# Mutating a nanobody against a polymer-forming cytoskeletal protein

The target is a polymer-forming cytoskeletal protein from Spirochaetota, possibly a single domain of it: MSKTTITEIIESEIDTVLAEDIDFTGELKFSKSLMIKGKFDGKINADGHLFIGPNAHVKAEIKTGKLTCYGKIDGPVFAKERVELSKEAILNGDVTTPDIIIESGCKFNGRCIMDEKQQHTATSTQQQPNASQSSSTSKK

The starting nanobody, numbered sequentially rather than by an antibody scheme, is: QVQLVESGGGLVQPRGSLRLSCAASGFTLDGYLVSWYRQAPGKEREMVSTILNDVIIYNYSDSVKGRFTISRDNAKNTVYLHMNSLKPEDTAVYYCNAKRGSVNPWGQGTQVTVSS

The two are predicted to dock like this:
Amino acid sequence: MSKTTITEIIESEIDTVLAEDIDFTGELKFSKSLMIKGKFDGKINADGHLFIGPNAHVKAEIKTGKLTCYGKIDGPVFAKERVELSKEAILNGDVTTPDIIIESGCKFNGRCIMDEKQQHTATSTQQQPNASQSSSTSKK
Amino acid sequence: QVQLVESGGGLVQPRGSLRLSCAASGFTLDGYLVSWYRQAPGKEREMVSTILNDVIIYNYSDSVKGRFTISRDNAKNTVYLHMNSLKPEDTAVYYCNAKRGSVNPWGQGTQVTVSS
Repeated sequence: MSKTTITEIIESEIDTVLAEDIDFTGELKFSKSLMIKGKFDGKINADGHLFIGPNAHVKAEIKTGKLTCYGKIDGPVFAKERVELSKEAILNGDVTTPDIIIESGCKFNGRCIMDEKQQHTATSTQQQPNASQSSSTSKK
Repeated sequence: QVQLVESGGGLVQPRGSLRLSCAASGFTLDGYLVSWYRQAPGKEREMVSTILNDVIIYNYSDSVKGRFTISRDNAKNTVYLHMNSLKPEDTAVYYCNAKRGSVNPWGQGTQVTVSS
């Protein structure tokens, strides 16, 4: 049996749903589950489970616990636990997460950094362009 | 009677603090997007912050970032705007708005004046 499928969106089970006509700019904070169906521009700084609906367009730096994306994201994603990209999803940006599911058909344009316990550089320099260090590049 | 009533405004010295209250009567704020807006003399009304449940949205493009926080008290059916380190540029009428679908009541506003 398969244990690696993306989470189905069931709106009645999601704590907060931002309707499709919502278009916010700013910083979004939450701790439980939240679905974006419309447009958001800015930063998302959360601990919970973020759902991006199929018609949503999120232009943001995203920090969350889990991400399940059916729509479009422009920007970097840091998911503490897991990222799930549906077959219809479009993600333009780098992803840092220990666990990722990408359905066939997804358009992912970026780098994926998977690190179970190493999410930061040993010494952060002030001129680091991104967190692109990979600890698992050795072959052989 | 469905209404929102803002309170807590007034005259305050620079670096002072105020807590604005937005109390709903005739309906509960559960499920409403509750926003604080402000309108300074000669300027357009701008959104300051929004809350829905435990979700907070800040307009961080303004000089209020890090000084204003929004919170909710469900038992009192009230949303607060906590304003710290106030500056003369924060002088404005502050409005509360609640939105759910087509329901979109506004308060009448509360004046905040920051003077030296």

Every structure and every change in binding described here is a computed prediction, unconfirmed by measurement.

## I56G

The first variant, I56G in the binder's CDR2 loop, is predicted to bind more weakly than the starting design. Glycine removes a branched hydrophobic side chain and frees the backbone. Neither design can be placed reliably on the target, so no particular contact accounts for the loss. The starting design remains the current lead.

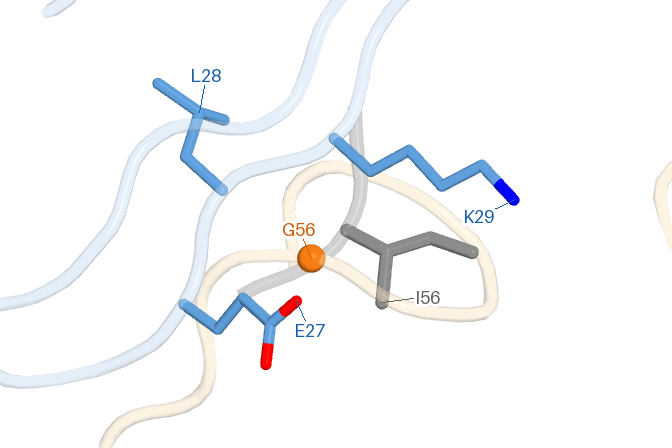
I56G near target Glu27, Leu28 and Lys29, with the old side chain in gray, the new one in orange and target residues in blue. Only one of the repeated predictions is pictured each time, with dashes for its possible hydrogen bonds; the discussion ignores those that don't recur across predictions.

## K99A

K99A, in CDR3, gives a predicted loss. Alanine replaces a long, positively charged side chain with a methyl group. The binding position is still uncertain, leaving it unclear whether length or charge matters. Lys99 stays.

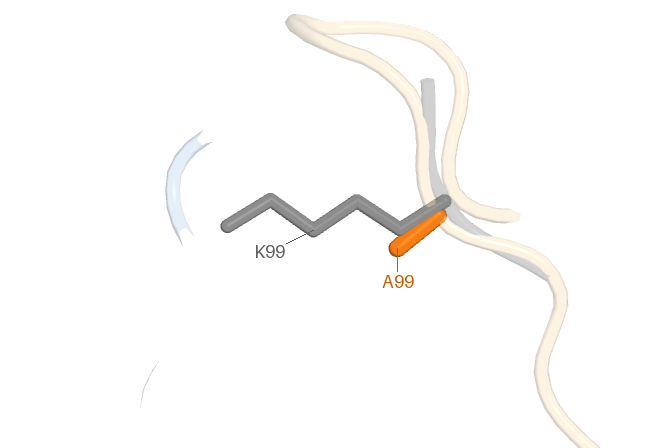
K99A, with the old binder laid onto the new pose and no target residue near enough to draw.

## N53L

Back in CDR2, N53L is inferior by the score. Leucine is about the size of asparagine but lacks its hydrogen-bonding amide. With no dependable model of either complex, there are no partners to compare, and the mutation is dropped.

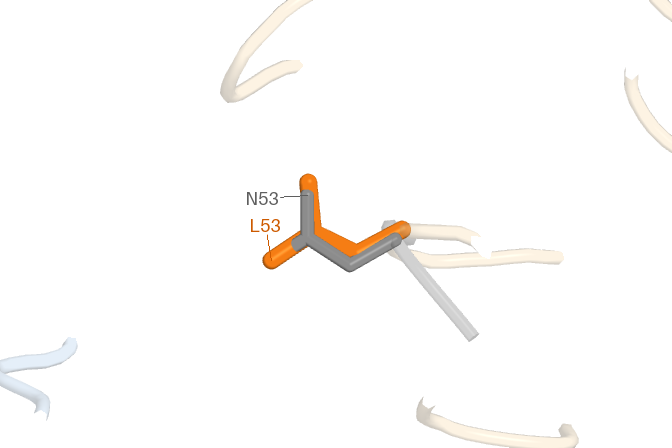
N53L, with the old binder overlaid on the new pose and no target residue within drawing range.

## I56L

I56L is predicted to bind more weakly than the current lead. This CDR2 mutation keeps the hydrophobic bulk and moves the branch one carbon away from the backbone. The pose remains unresolved, and Ile56 is retained over both leucine and glycine.

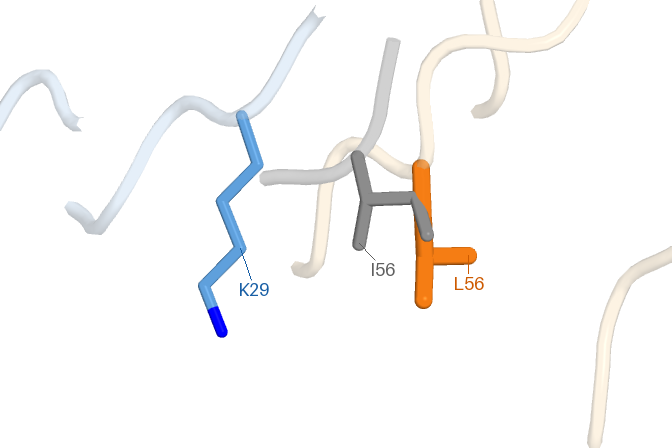
I56L beside target Lys29.

## V55L and N59A

Combining V55L and N59A in CDR2 brings a predicted loss. One mutation lengthens a hydrophobic side chain, while the other removes a polar group. The variant has no settled position on the target, and the two effects cannot be separated. Neither mutation is kept.

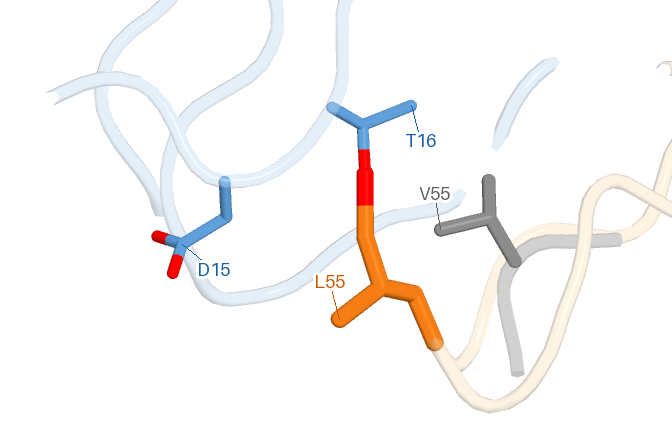
V55L near target Asp15 and Thr16, with the old binder laid onto the new pose.

## L52W and N59I

The pair L52W and N59I is inferior by the score. CDR2 receives a large aromatic ring and trades an amide for a hydrocarbon, but this extra hydrophobic surface yields no reliable interface. The starting design is still the current lead.

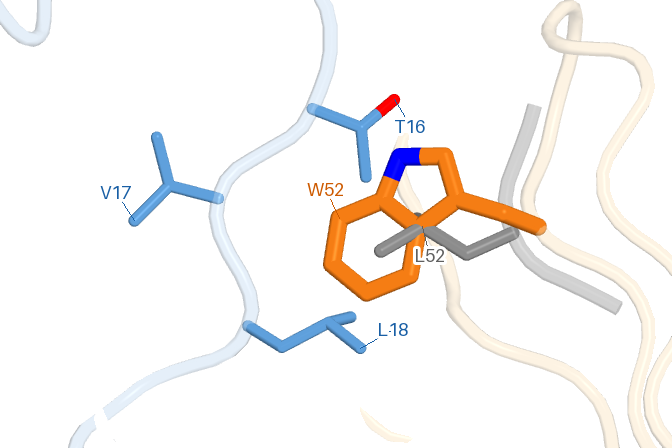
L52W near target Thr16, Val17 and Leu18.

## Y58H and V103F

Y58H in CDR2, together with V103F in CDR3, produces a large predicted gain. The nanobody now has a well-defined pose, in which the backbone of its His58 hydrogen bonds to the backbone of target Glu27. Since Glu27 lies in a strand, this suggests that CDR2 pairs with an exposed strand edge.

The binder's Phe103 makes no persistent contact with the target, but it could act indirectly, and the histidine's bond does not use its side chain. Neither mutation can be credited alone. Both enter the current lead.

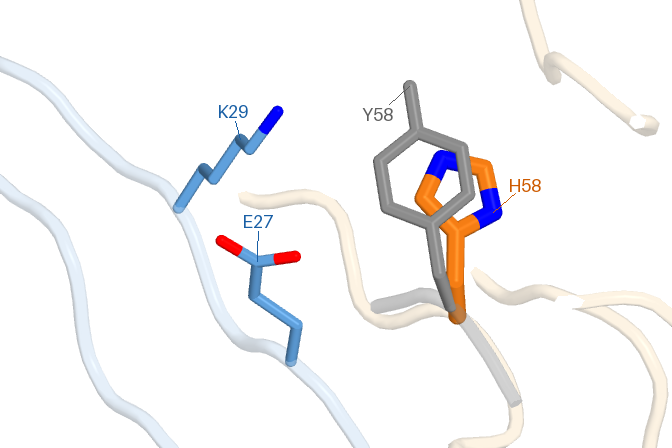
Y58H beside target Glu27 and Lys29.

## R100E

With R100E in CDR3, the nanobody is predicted to bind more tightly. Neither the arginine nor the glutamate touches the target consistently, so contacts do not explain the gain. Reversing the charge might alter long-range electrostatics or the loop's shape. Glu100 is carried forward.

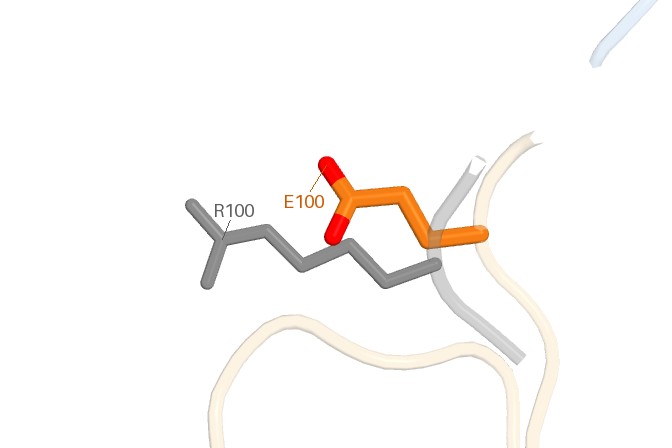
R100E, with no target residue close enough to draw.

## N53T

N53T causes a large predicted loss. In the current lead, CDR2 residue Asn53 hydrogen bonds to target Thr16 and to the backbone of target Asp15. With threonine, the model no longer settles on a pose. Threonine is polar too, but it is shorter and branched, and probably cannot reproduce the amide's bonding geometry. Leucine, the earlier substitute, has no polar group to offer. Asn53 stays.

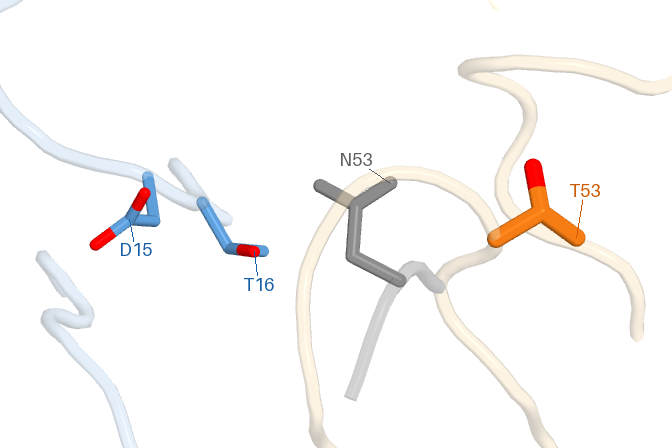
N53T near target Asp15 and Thr16, with the variant laid onto the earlier design's pose.

## K99G

The K99G variant is predicted to bind much more weakly. The binder's Lys99 forms a salt bridge with target Asp21 and rests against target Ile22, both in a loop. Lysine suits this spot because it carries a charged tip on a hydrocarbon stem.

Glycine keeps neither interaction, and Leu33 in the binder's CDR1 also loses its contact with Ile22. The damage thus appears to spread beyond the mutated residue, and the current lead is unchanged.

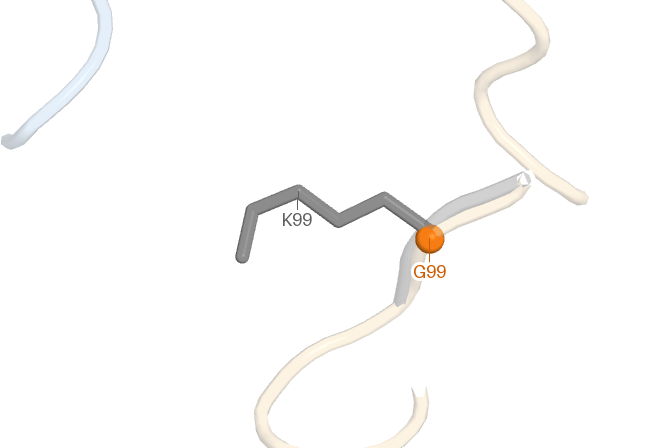
K99G, with the old binder overlaid on the new pose and no target residue near enough to show.

## K99Y

At the same CDR3 position, K99Y is inferior by the score, though by less than glycine. Tyrosine lies against target Asp21 and Ile22 and hydrogen bonds to Asp21, but the salt bridge is gone. Taken with alanine and glycine, this suggests that reach and packing help, while the positive charge adds something a neutral hydroxyl cannot. Lysine is kept.

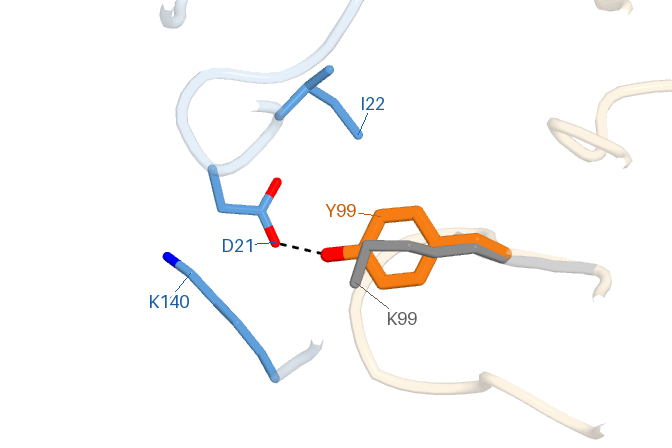
K99Y with target Asp21, Ile22 and Lys140, the old binder laid onto the new pose.

## V55F and I57L

Introducing V55F and I57L into CDR2 leads to a large predicted loss. In the current lead, Val55 nestles among target Thr16, Leu28, Phe30 and Leu34, while Ile57 sits against target Phe24 and Leu28. The variant cannot be positioned with confidence.

Phenylalanine may crowd this largely hydrophobic patch, or leucine may have an unsuitable shape. Both mutations also remove branching next to the backbone, a feature that favors strand conformations. Their shares of the loss are unknown, and both are discarded.

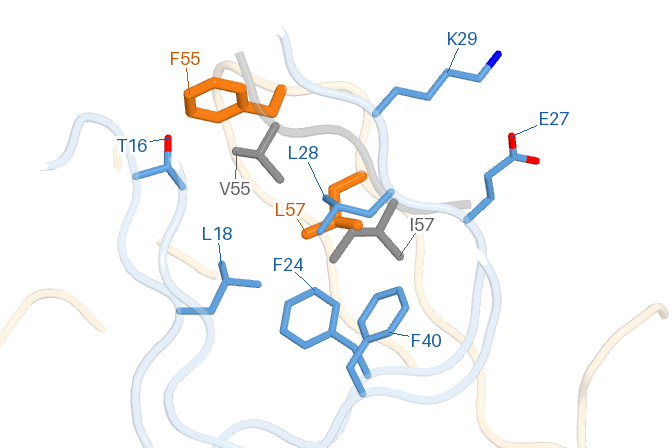
V55F and I57L among target Thr16, Leu18, Phe24, Glu27, Leu28, Lys29 and Phe40.

## H58D

H58D, in CDR2, yields a predicted gain. Aspartate keeps the backbone hydrogen bond that histidine makes with target Glu27, as one might expect of a bond that needs no side chain. Nearby, the binder's Asp54 stops packing against target Phe30.

These contacts do not account for the improvement, and a negative charge near a glutamate is not an obvious advantage. The variant becomes the current lead.

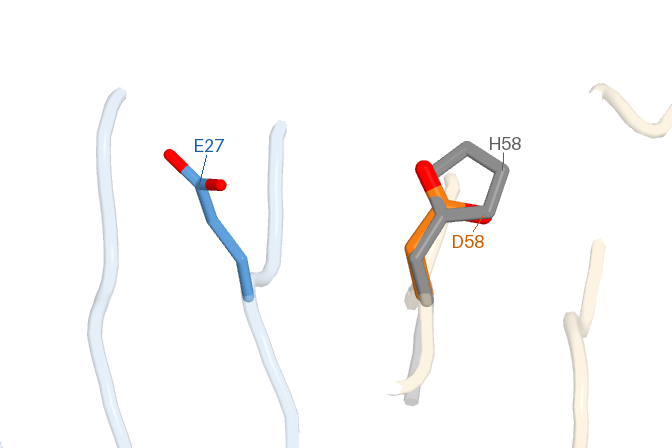
H58D beside target Glu27.

## D54W

D54W is predicted to bind more weakly. In CDR2, Asp54 hydrogen bonds to the backbone of target Ser31 and Lys32, makes a further hydrogen bond to Ser31, and leans against Lys32. Tryptophan keeps only the packing against Lys32. The binder's Lys65 also comes close to target Lys43, bringing like charges together.

This target loop seems to suit a compact hydrogen-bond acceptor better than a broad ring. Asp54 remains.

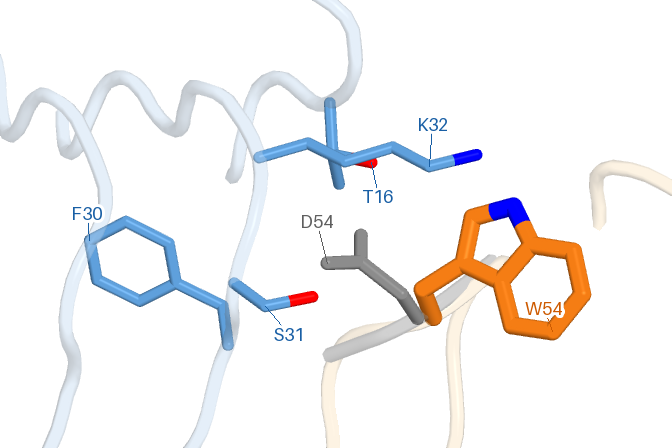
D54W near target Thr16, Phe30, Ser31 and Lys32.

## I57T

For I57T, the result is a large predicted loss. The binder's Ile57 packs against target Phe24 and Leu28, whereas the threonine variant has no trustworthy pose. Threonine preserves the branching next to the backbone but is smaller and polar, so branching alone is not enough. The patch probably needs a well-fitted hydrophobic side chain, and Ile57 is retained.

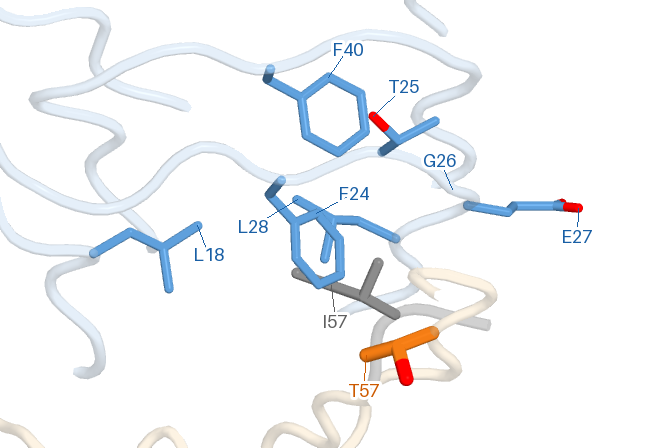
I57T among target Leu18, Phe24, Thr25, Gly26, Glu27, Leu28 and Phe40.

## The resulting design

The best design overall carries Y58D (reached through histidine), R100E and V103F. It has a confidently modelled interface and is predicted to bind much more tightly than the starting nanobody.

Its sequence is: QVQLVESGGGLVQPRGSLRLSCAASGFTLDGYLVSWYRQAPGKEREMVSTILNDVIIDNYSDSVKGRFTISRDNAKNTVYLHMNSLKPEDTAVYYCNAKEGSFNPWGQGTQVTVSS

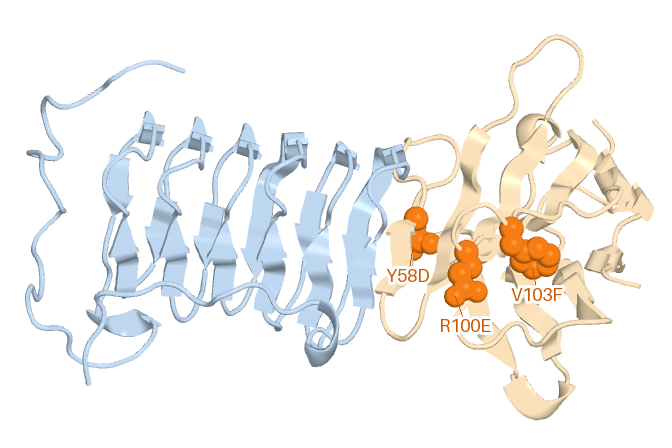
The whole final complex, with the target in pale blue, the binder in pale orange and side chains that differ from the start as orange spheres.

## What this target wants from a binder

The predictions favor a CDR2 that runs along the target's strand, with backbone hydrogen bonds from binder Ile56 to target Lys29 and from binder Asp58 to target Glu27. Hydrophobic Val55 and Ile57 cover the patch around target Phe24 and Leu28. Supporting contacts come from binder Leu33 on target Ile22 and Phe24, Thr50 on Phe24, Leu52 on Thr16, and framework Tyr60 on Gly26, Glu27 and Gly42.

Around this core, the models prefer specific polar side chains on the binder: an amide at 53 for target Asp15 and Thr16, a small acceptor at 54 for Ser31 and Lys32, and a long, positively charged residue at 99 for Asp21. They also favor aspartate over histidine at 58 and glutamate over arginine at 100, for reasons the contacts leave open.

The predictions argue against replacing Asn53, putting a bulky ring at 54, making 57 polar, changing 55 and 57 together to phenylalanine and leucine, or removing the charge at 99. Even substitutions that look conservative can upset the modelled fit.